User: The target is the PhiE125 gp8 family phage protein: MTMFLVTPPALEPVTIADARAFLRISTESEDDILGRLITTARELVEAETGLALIDQTWRLRVDRWPRSGRLALFKYPIKAVTGVVAYRPDGAAISFLPDEFALHHDRRPQRLYMAQYPDASTFCGIEVDFIAGFGESGVEVPDTLKQAILTLTAHLYESRAGVNADAVQRSFPPIVNQMVDSWRRISL

The starting nanobody, numbered sequentially along its chain, is: QVQLVETGGGLVQPGGSLRLSCTASGFTFSDYDMNWVRQAPGKGLEWLSSIDDDGEYITYADSVKGRFTISRDNAKNTLYLQMNSLQPDDTAVYFCARLNENVVGDEYDYWGQGTQVTVSS

Folding the sequences together gives this model.
Amino acid sequence: MTMFLVTPPALEPVTIADARAFLRISTESEDDILGRLITTARELVEAETGLALIDQTWRLRVDRWPRSGRLALFKYPIKAVTGVVAYRPDGAAISFLPDEFALHHDRRPQRLYMAQYPDASTFCGIEVDFIAGFGESGVEVPDTLKQAILTLTAHLYESRAGVNADAVQRSFPPIVNQMVDSWRRISL
Amino acid sequence: QVQLVETGGGLVQPGGSLRLSCTASGFTFSDYDMNWVRQAPGKGLEWLSSIDDDGEYITYADSVKGRFTISRDNAKNTLYLQMNSLQPDDTAVYFCARLNENVVGDEYDYWGQGTQVTVSS
């Protein structure tokens, strides 16, 4: 099974101006670098937590639907499932109607349910398209996650400037780990 | 320590009924999807039914649909299987299984020891 980003987020949870203020930078001369570091910090936080912060579109491809009728989606929060498409061996595609599937949203991971799911004897692949994110802008992103991104951006900025062996040895500064800890999926 | 204990198995005549129970401990039962699975003599495991954490989404294998009913009582940490119209082919060990929350599909991370159901005249 394969999951991949179809449409990336249109913007970042924090702005370059936010990063300048946090770092006490008074000029715009480093805006290109700051923007890149914000993107890096956001991607690291999303990878560590399994979250999608700003609305973005993903596709999950599986060979067969689970017999229980429930399929886990490992991005959070799921805003909407926009399509379920099954493929016959001859390449014909069948799209399912929105009332033929339901997102179970009580807990992580969220599960997509189909009572009449695509049968493995008839179909050779299924694609699920979904939107994940807290919303279209940073306003809807939890403040602790935005603060984690700013703190990690500052860490990356200071490490870039002053080459530091400690930056090679760590994924996150301890304070950033503390900020994201409640959002991590517990893996057993 | 997660524990699942099945009860209610036994000997029954063809056409009869049994109700199985599975009592859960060591985890928050109301947070997990639960399943019934059976193993007939000399056969592999056969999935029978799934119920989600609050009982809203239920599925059945074709072999038991219309005859078996899964339910749960989250206040009692108990999963149930009502089995009606039992036939000799239903003879098996019946297991309660907890869904593994860390995988895409259907895998189970904890199982009970099973309870024997025998359908015979």

Reply: All structures and binding effects here are computed predictions, with nothing measured in the lab.

User: What do the binder substitutions D54->P, Y57->F and L99->E do?

Reply: Together they are predicted to improve binding, and this design becomes the parent for the next step. In CDR3, L99 lies against target R111, whereas E99 forms a salt bridge with target R70. In CDR2, P54 removes a negative charge near target D106. Without its hydroxyl, ring 57 keeps target Y113 but trades A102 and H104 for G69, R70 and A115. Better charge matching may help, though no single substitution can take the credit.

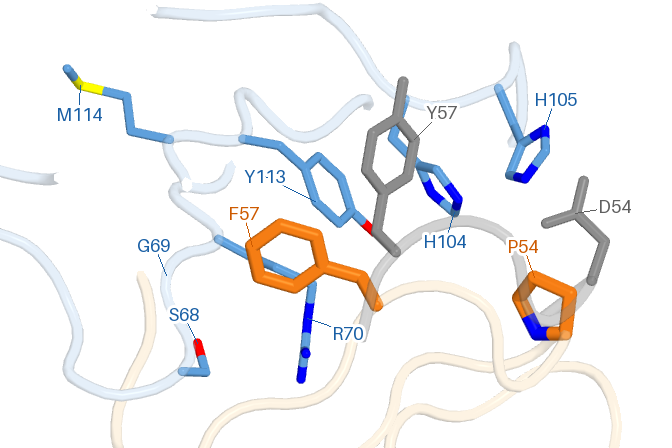
Y57->F and D54->P near target R70, H104, H105 and Y113, with old side chains gray, new ones orange and target residues blue. These views use one predicted model apiece and draw its polar contacts as dashes; the description keeps to bonds found in a majority of the models.

User: What about F57->Y, E99->L and N102->L?

Reply: This set underperforms in silico, so the parent stays. L99 gives up the salt bridge to target R70 and finds no lasting partner, while Y57 returns to target A102 and H104. Residue 102 in CDR3 goes from grazing target F74 to resting on S187, which apparently does not compensate.

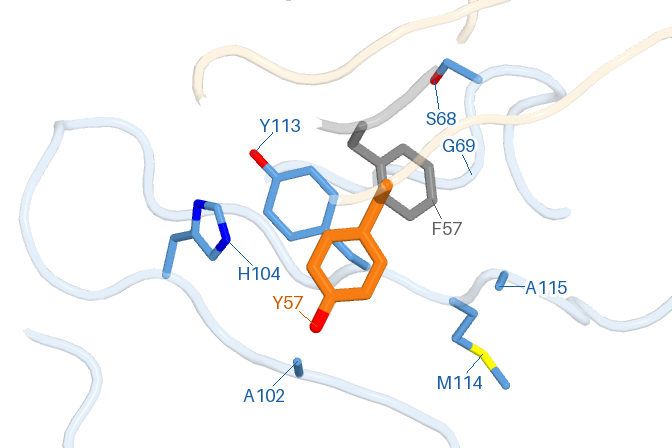
F57->Y beside target A102, H104 and Y113.

User: And S50->D alone?

Reply: It is predicted to impair binding and is dropped. This CDR2 serine hydrogen-bonds to target R70, and aspartate makes that a salt bridge, but binder D33 and F57 stop packing against the arginine. With binder D33 and E99 already nearby, another acid may be too much.

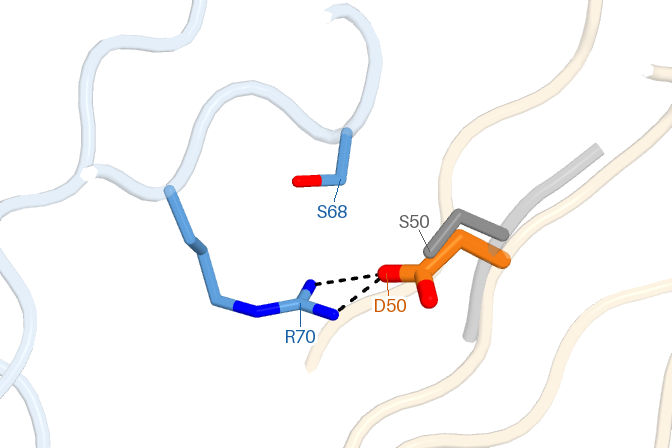
S50->D beside target S68 and R70.

User: How do P54->D, F57->Y and V104->A fare?

Reply: They roughly match the parent in silico and are not kept. Residue 54 only brushes target H105 either way, and Y57 gains hydrogen bonds to target R70 and H104. In CDR3, A104 loses valine's contacts with target L71 and F74 but keeps M1 and the backbone hydrogen bond to A72. Gains and losses may cancel.

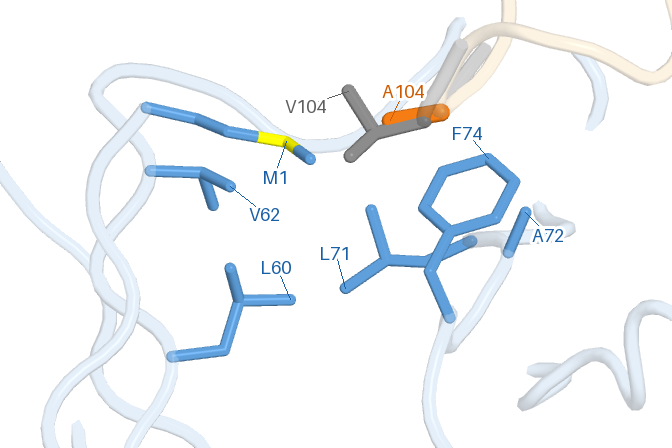
V104->A among target M1, L71, A72 and F74.

User: What happens with D31->Q and V104->M?

Reply: Predicted binding hardly changes, and the parent stands. Residue 31 in CDR1 bonds to target R107 through its backbone, which glutamine preserves. M104 exchanges target F74 for V62 and P66 while holding M1, L71 and A72, suggesting that this hydrophobic patch accepts different shapes.

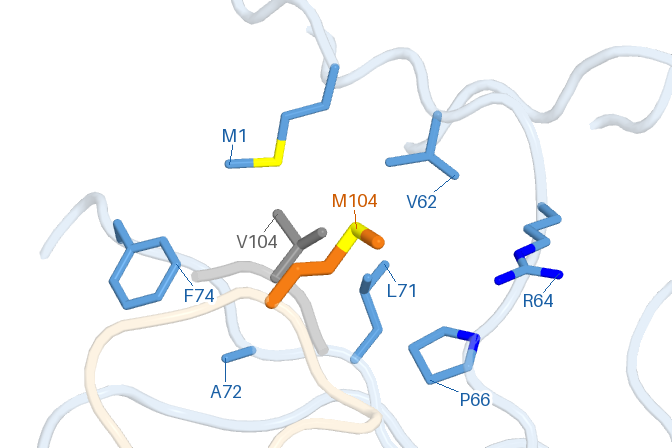
V104->M among target M1, V62, P66, L71 and F74.

User: And D52->L, E99->S and V103->Q?

Reply: The combination is predicted to impair binding and is set aside. L52 in CDR2 reaches beyond target R70 to H104 and R107, and Q103 in CDR3 stays as peripheral as valine. However, target R70 loses its salt bridge from residue 99 and its hydrogen bond from binder S50. Leaving that charge less well paired is a plausible cost.

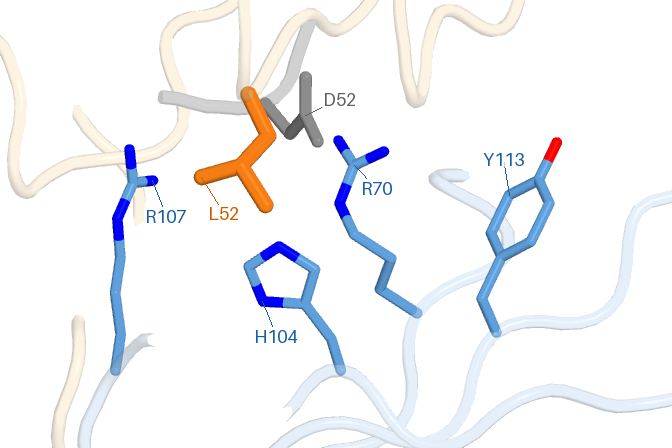
D52->L near target R70, H104 and R107.

User: What does G105->E do?

Reply: It underperforms the parent in silico and is discarded. This CDR3 glycine skims target P66, while glutamate makes no stable contact, and binder D52 comes away from target R70. A long, charged side chain probably suits the spot beside a nonpolar proline poorly.

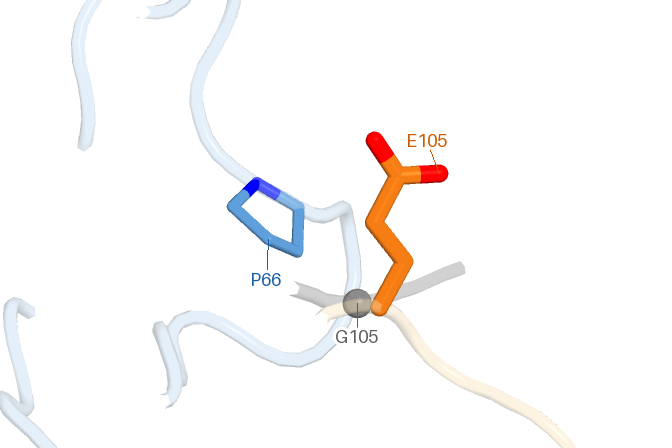
G105->E beside target P66.

User: How about I51->E, E56->L and F57->Y?

Reply: The result is about level in silico, leaving the parent in place. CDR2 residues 51 and 56 have little contact with the target before or after. Y57 lies against target H104 and Y113, with a backbone hydrogen bond to R70. Binder E99 loses its bridge to target R70, so that loss can apparently be tolerated in some settings.

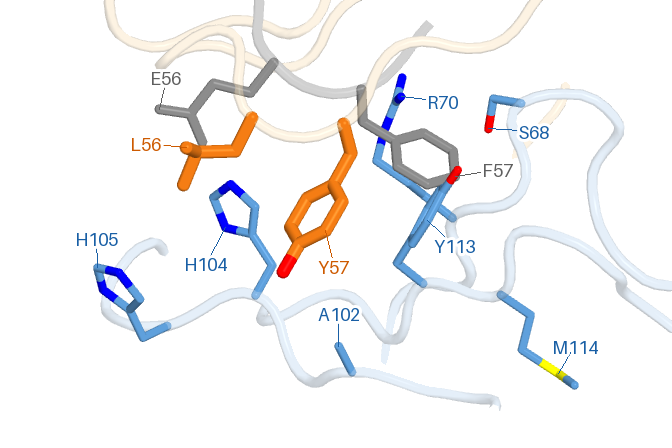
F57->Y and E56->L near target R70, H104, H105 and Y113.

User: What comes of D52->A and G105->A?

Reply: This pair outperforms the parent in silico and replaces it. Where D52 leans on target R70, A52 makes a backbone hydrogen bond to target R107. A105 settles against target P66, which glycine only skims. New hydrogen bonds also link binder S30, D33 and N35 to target R107, Y113 and R70, respectively. Small nonpolar side chains may let the loops seat better, but their separate contributions are unknown.

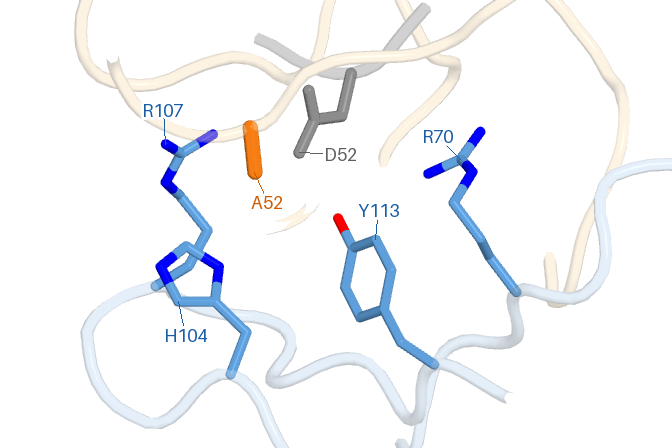
D52->A among target R70, H104, R107 and Y113.

User: And A52->D, F57->Y and V104->P?

Reply: They are predicted to impair binding, so none carries forward. D52 swaps the backbone bond to target R107 for a hydrogen bond to H104 and contact with Y113. Ring 57 shifts from target L103 to A102, and P104 loses target L71 while keeping the bond to A72. This step alone cannot separate their effects.

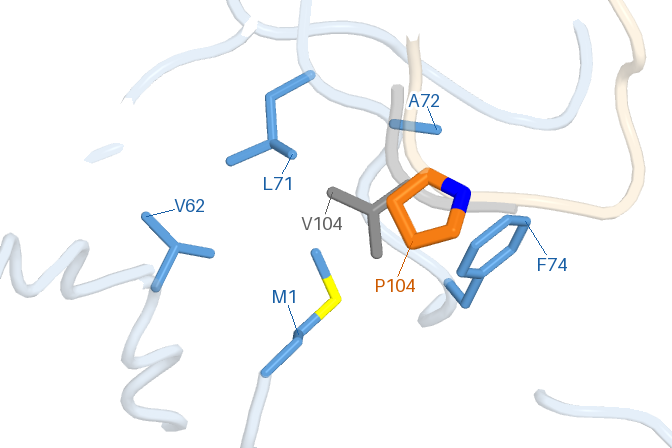
V104->P among target M1, L71, A72 and F74.

User: What about F57->Q with D106->F?

Reply: That design underperforms severely in silico and is dropped. In the parent, F57 rests on target L103, H104 and Y113, and binder D106 in CDR3 hydrogen-bonds to target R67 and S68. The variant cannot be placed reliably on the target, so its contacts are unknown. Removing an aromatic contact and a polar anchor together may explain the fall.

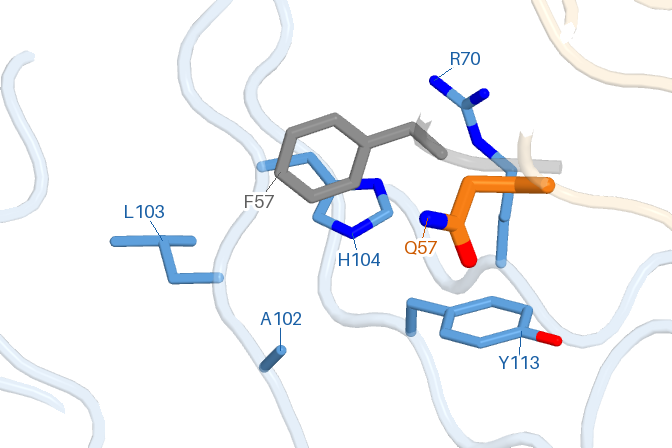
F57->Q near target L103, H104 and Y113.

User: What if only A52->D and F57->Y are made?

Reply: They are predicted to impair binding greatly, and the parent is retained. D52 loses the bond to target R107 and merely grazes R70 and H104, while Y57 keeps only target Y113. The hydrogen bonds from binder S30, D33 and N35 vanish too. Since Y57 appears in earlier neutral steps, D52 is the likelier cause, though it is not isolated.

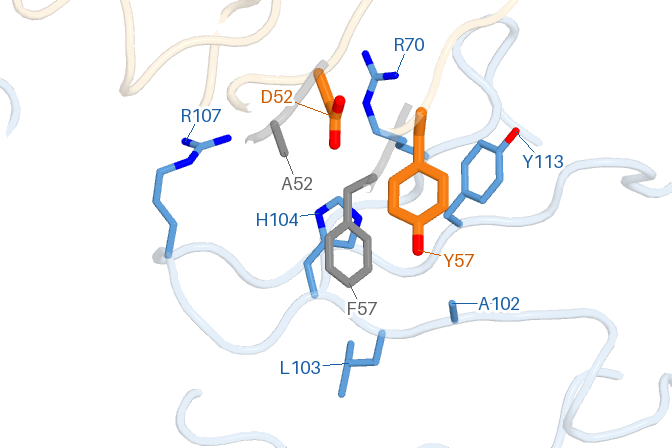
F57->Y and A52->D near target R70, H104, R107 and Y113.

User: How does N102->R fare?

Reply: Binding is predicted to stay much the same, so N102 remains. Both side chains touch target S187, and arginine adds a hydrogen bond to its backbone. So close to the target's possibly flexible C-terminus, that bond may be worth little.

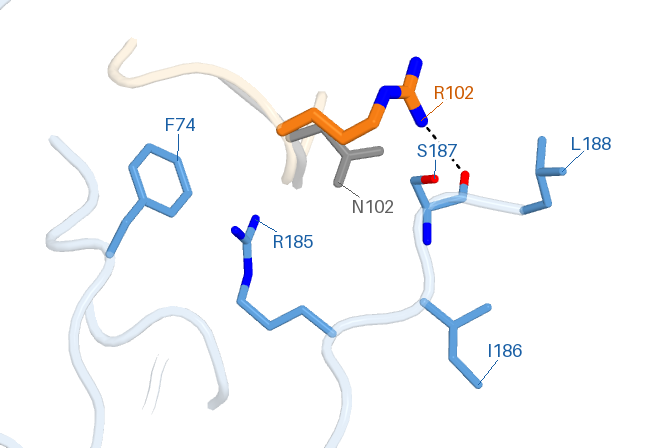
N102->R beside target R185 and S187.

User: And V103->T?

Reply: It is predicted to improve binding and joins the parent. Threonine, like valine, only brushes target A72, F74 and R111. Elsewhere, binder framework residue D62 gains a hydrogen bond to target Q116, binder N100 gains a backbone bond to target R111, and binder A105 leaves target P66. The local contacts do not explain the gain; a similarly shaped but more polar residue may subtly reposition the loop.

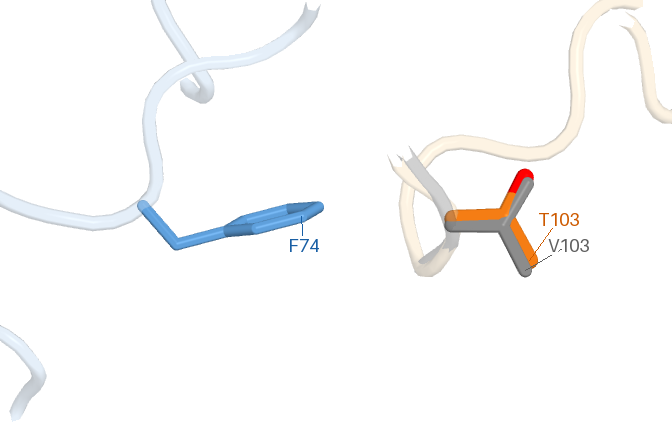
V103->T beside target F74.

User: What does S50->D do in this parent?

Reply: It underperforms by a wide margin in silico, and serine stays. The hydrogen bond to target R70 again becomes a salt bridge, but binder W47, T59 and D62 lose contacts with target R67, R70 and Q116, respectively. Binder D53 also ends up near the like-charged target D106. The added acid seems to disturb the surrounding fit.

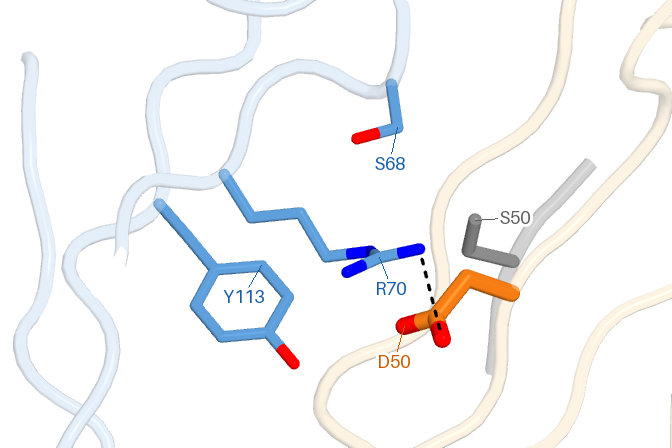
S50->D near target S68, R70 and Y113.

User: What about S50->W, T59->M and E99->Y?

Reply: These are predicted to impair binding sharply and are not adopted. Y99 touches target R70 but cannot replace glutamate's salt bridges to R70 and R111. W50 hydrogen-bonds to the backbone of target S68 instead of to R70. In CDR2, M59 loses threonine's bond to that backbone and shifts its packing from target R70 and Y113 to S68, Q116 and Y117. Bulk appears a poor substitute for polar partners here.

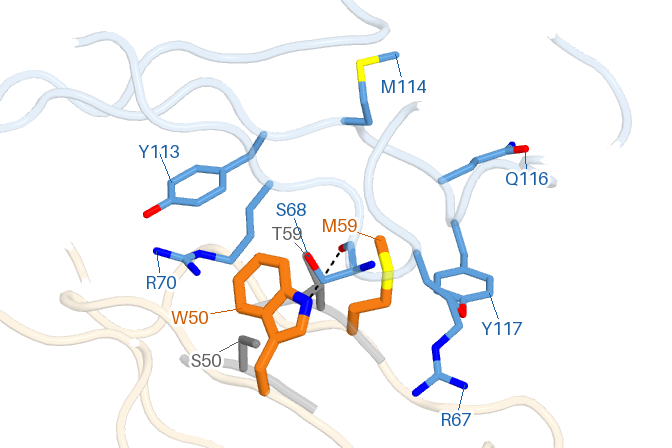
T59->M and S50->W among target S68, R70, Y113, Q116 and Y117.

User: And N102->R in this parent?

Reply: It performs about equally in silico, so the parent is unchanged. Asparagine's hydrogen bond to target R185 gives way to packing and a backbone bond at target S187, seemingly an even trade, while binder D53 moves near target D106.

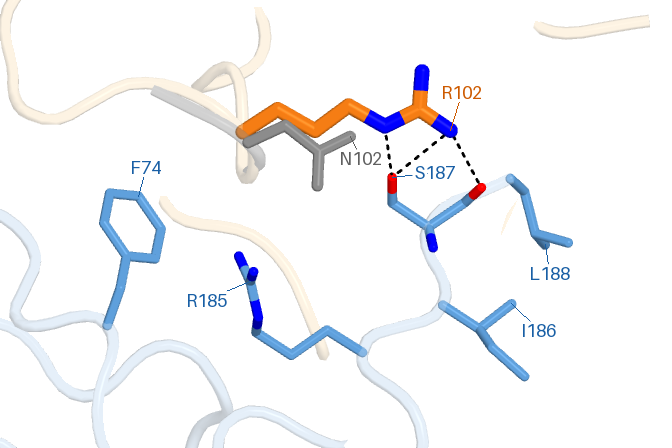
N102->R near target R185, I186 and S187.

User: Which design is best overall?

Reply: The one carrying D52->A, D54->P, Y57->F, L99->E, V103->T and G105->A far outperforms the start in silico, with a confidently predicted interface: QVQLVETGGGLVQPGGSLRLSCTASGFTFSDYDMNWVRQAPGKGLEWLSSIADPGEFITYADSVKGRFTISRDNAKNTLYLQMNSLQPDDTAVYFCARENENTVADEYDYWGQGTQVTVSS

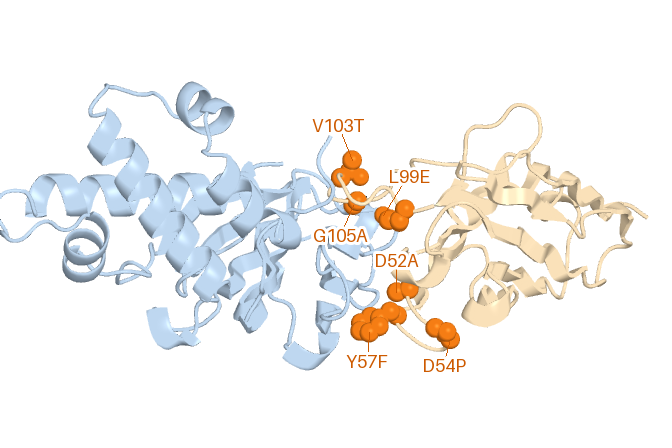
The whole final complex, with the target pale blue, the binder pale orange and side chains that differ from the start as orange spheres.

User: What does this target want from a binder?

Reply: The predictions favor well-placed acids facing target R70, R107 and R111. Binder D33, D53, E99 and E101 supply them, supported by neutral hydrogen bonds from binder N35 and S50. Binder T59 and D106 hold the target loop around S68 through polar contacts.

They also favor an aromatic ring at binder position 57 against target H104 and Y113, and a hydrophobic residue at 104 beside target M1, with its backbone paired to A72. Threonine is preferred at 103, as are alanines at 52 and 105 taken together, while 102 accepts asparagine or arginine.

They disfavor aspartate at 50 despite its salt bridge, glutamate at 105, and restoring D52 together with Y57. Combined bulky replacements at 50, 59 and 99 also fare poorly in silico, as does giving up both the ring at 57 and the acid at 106.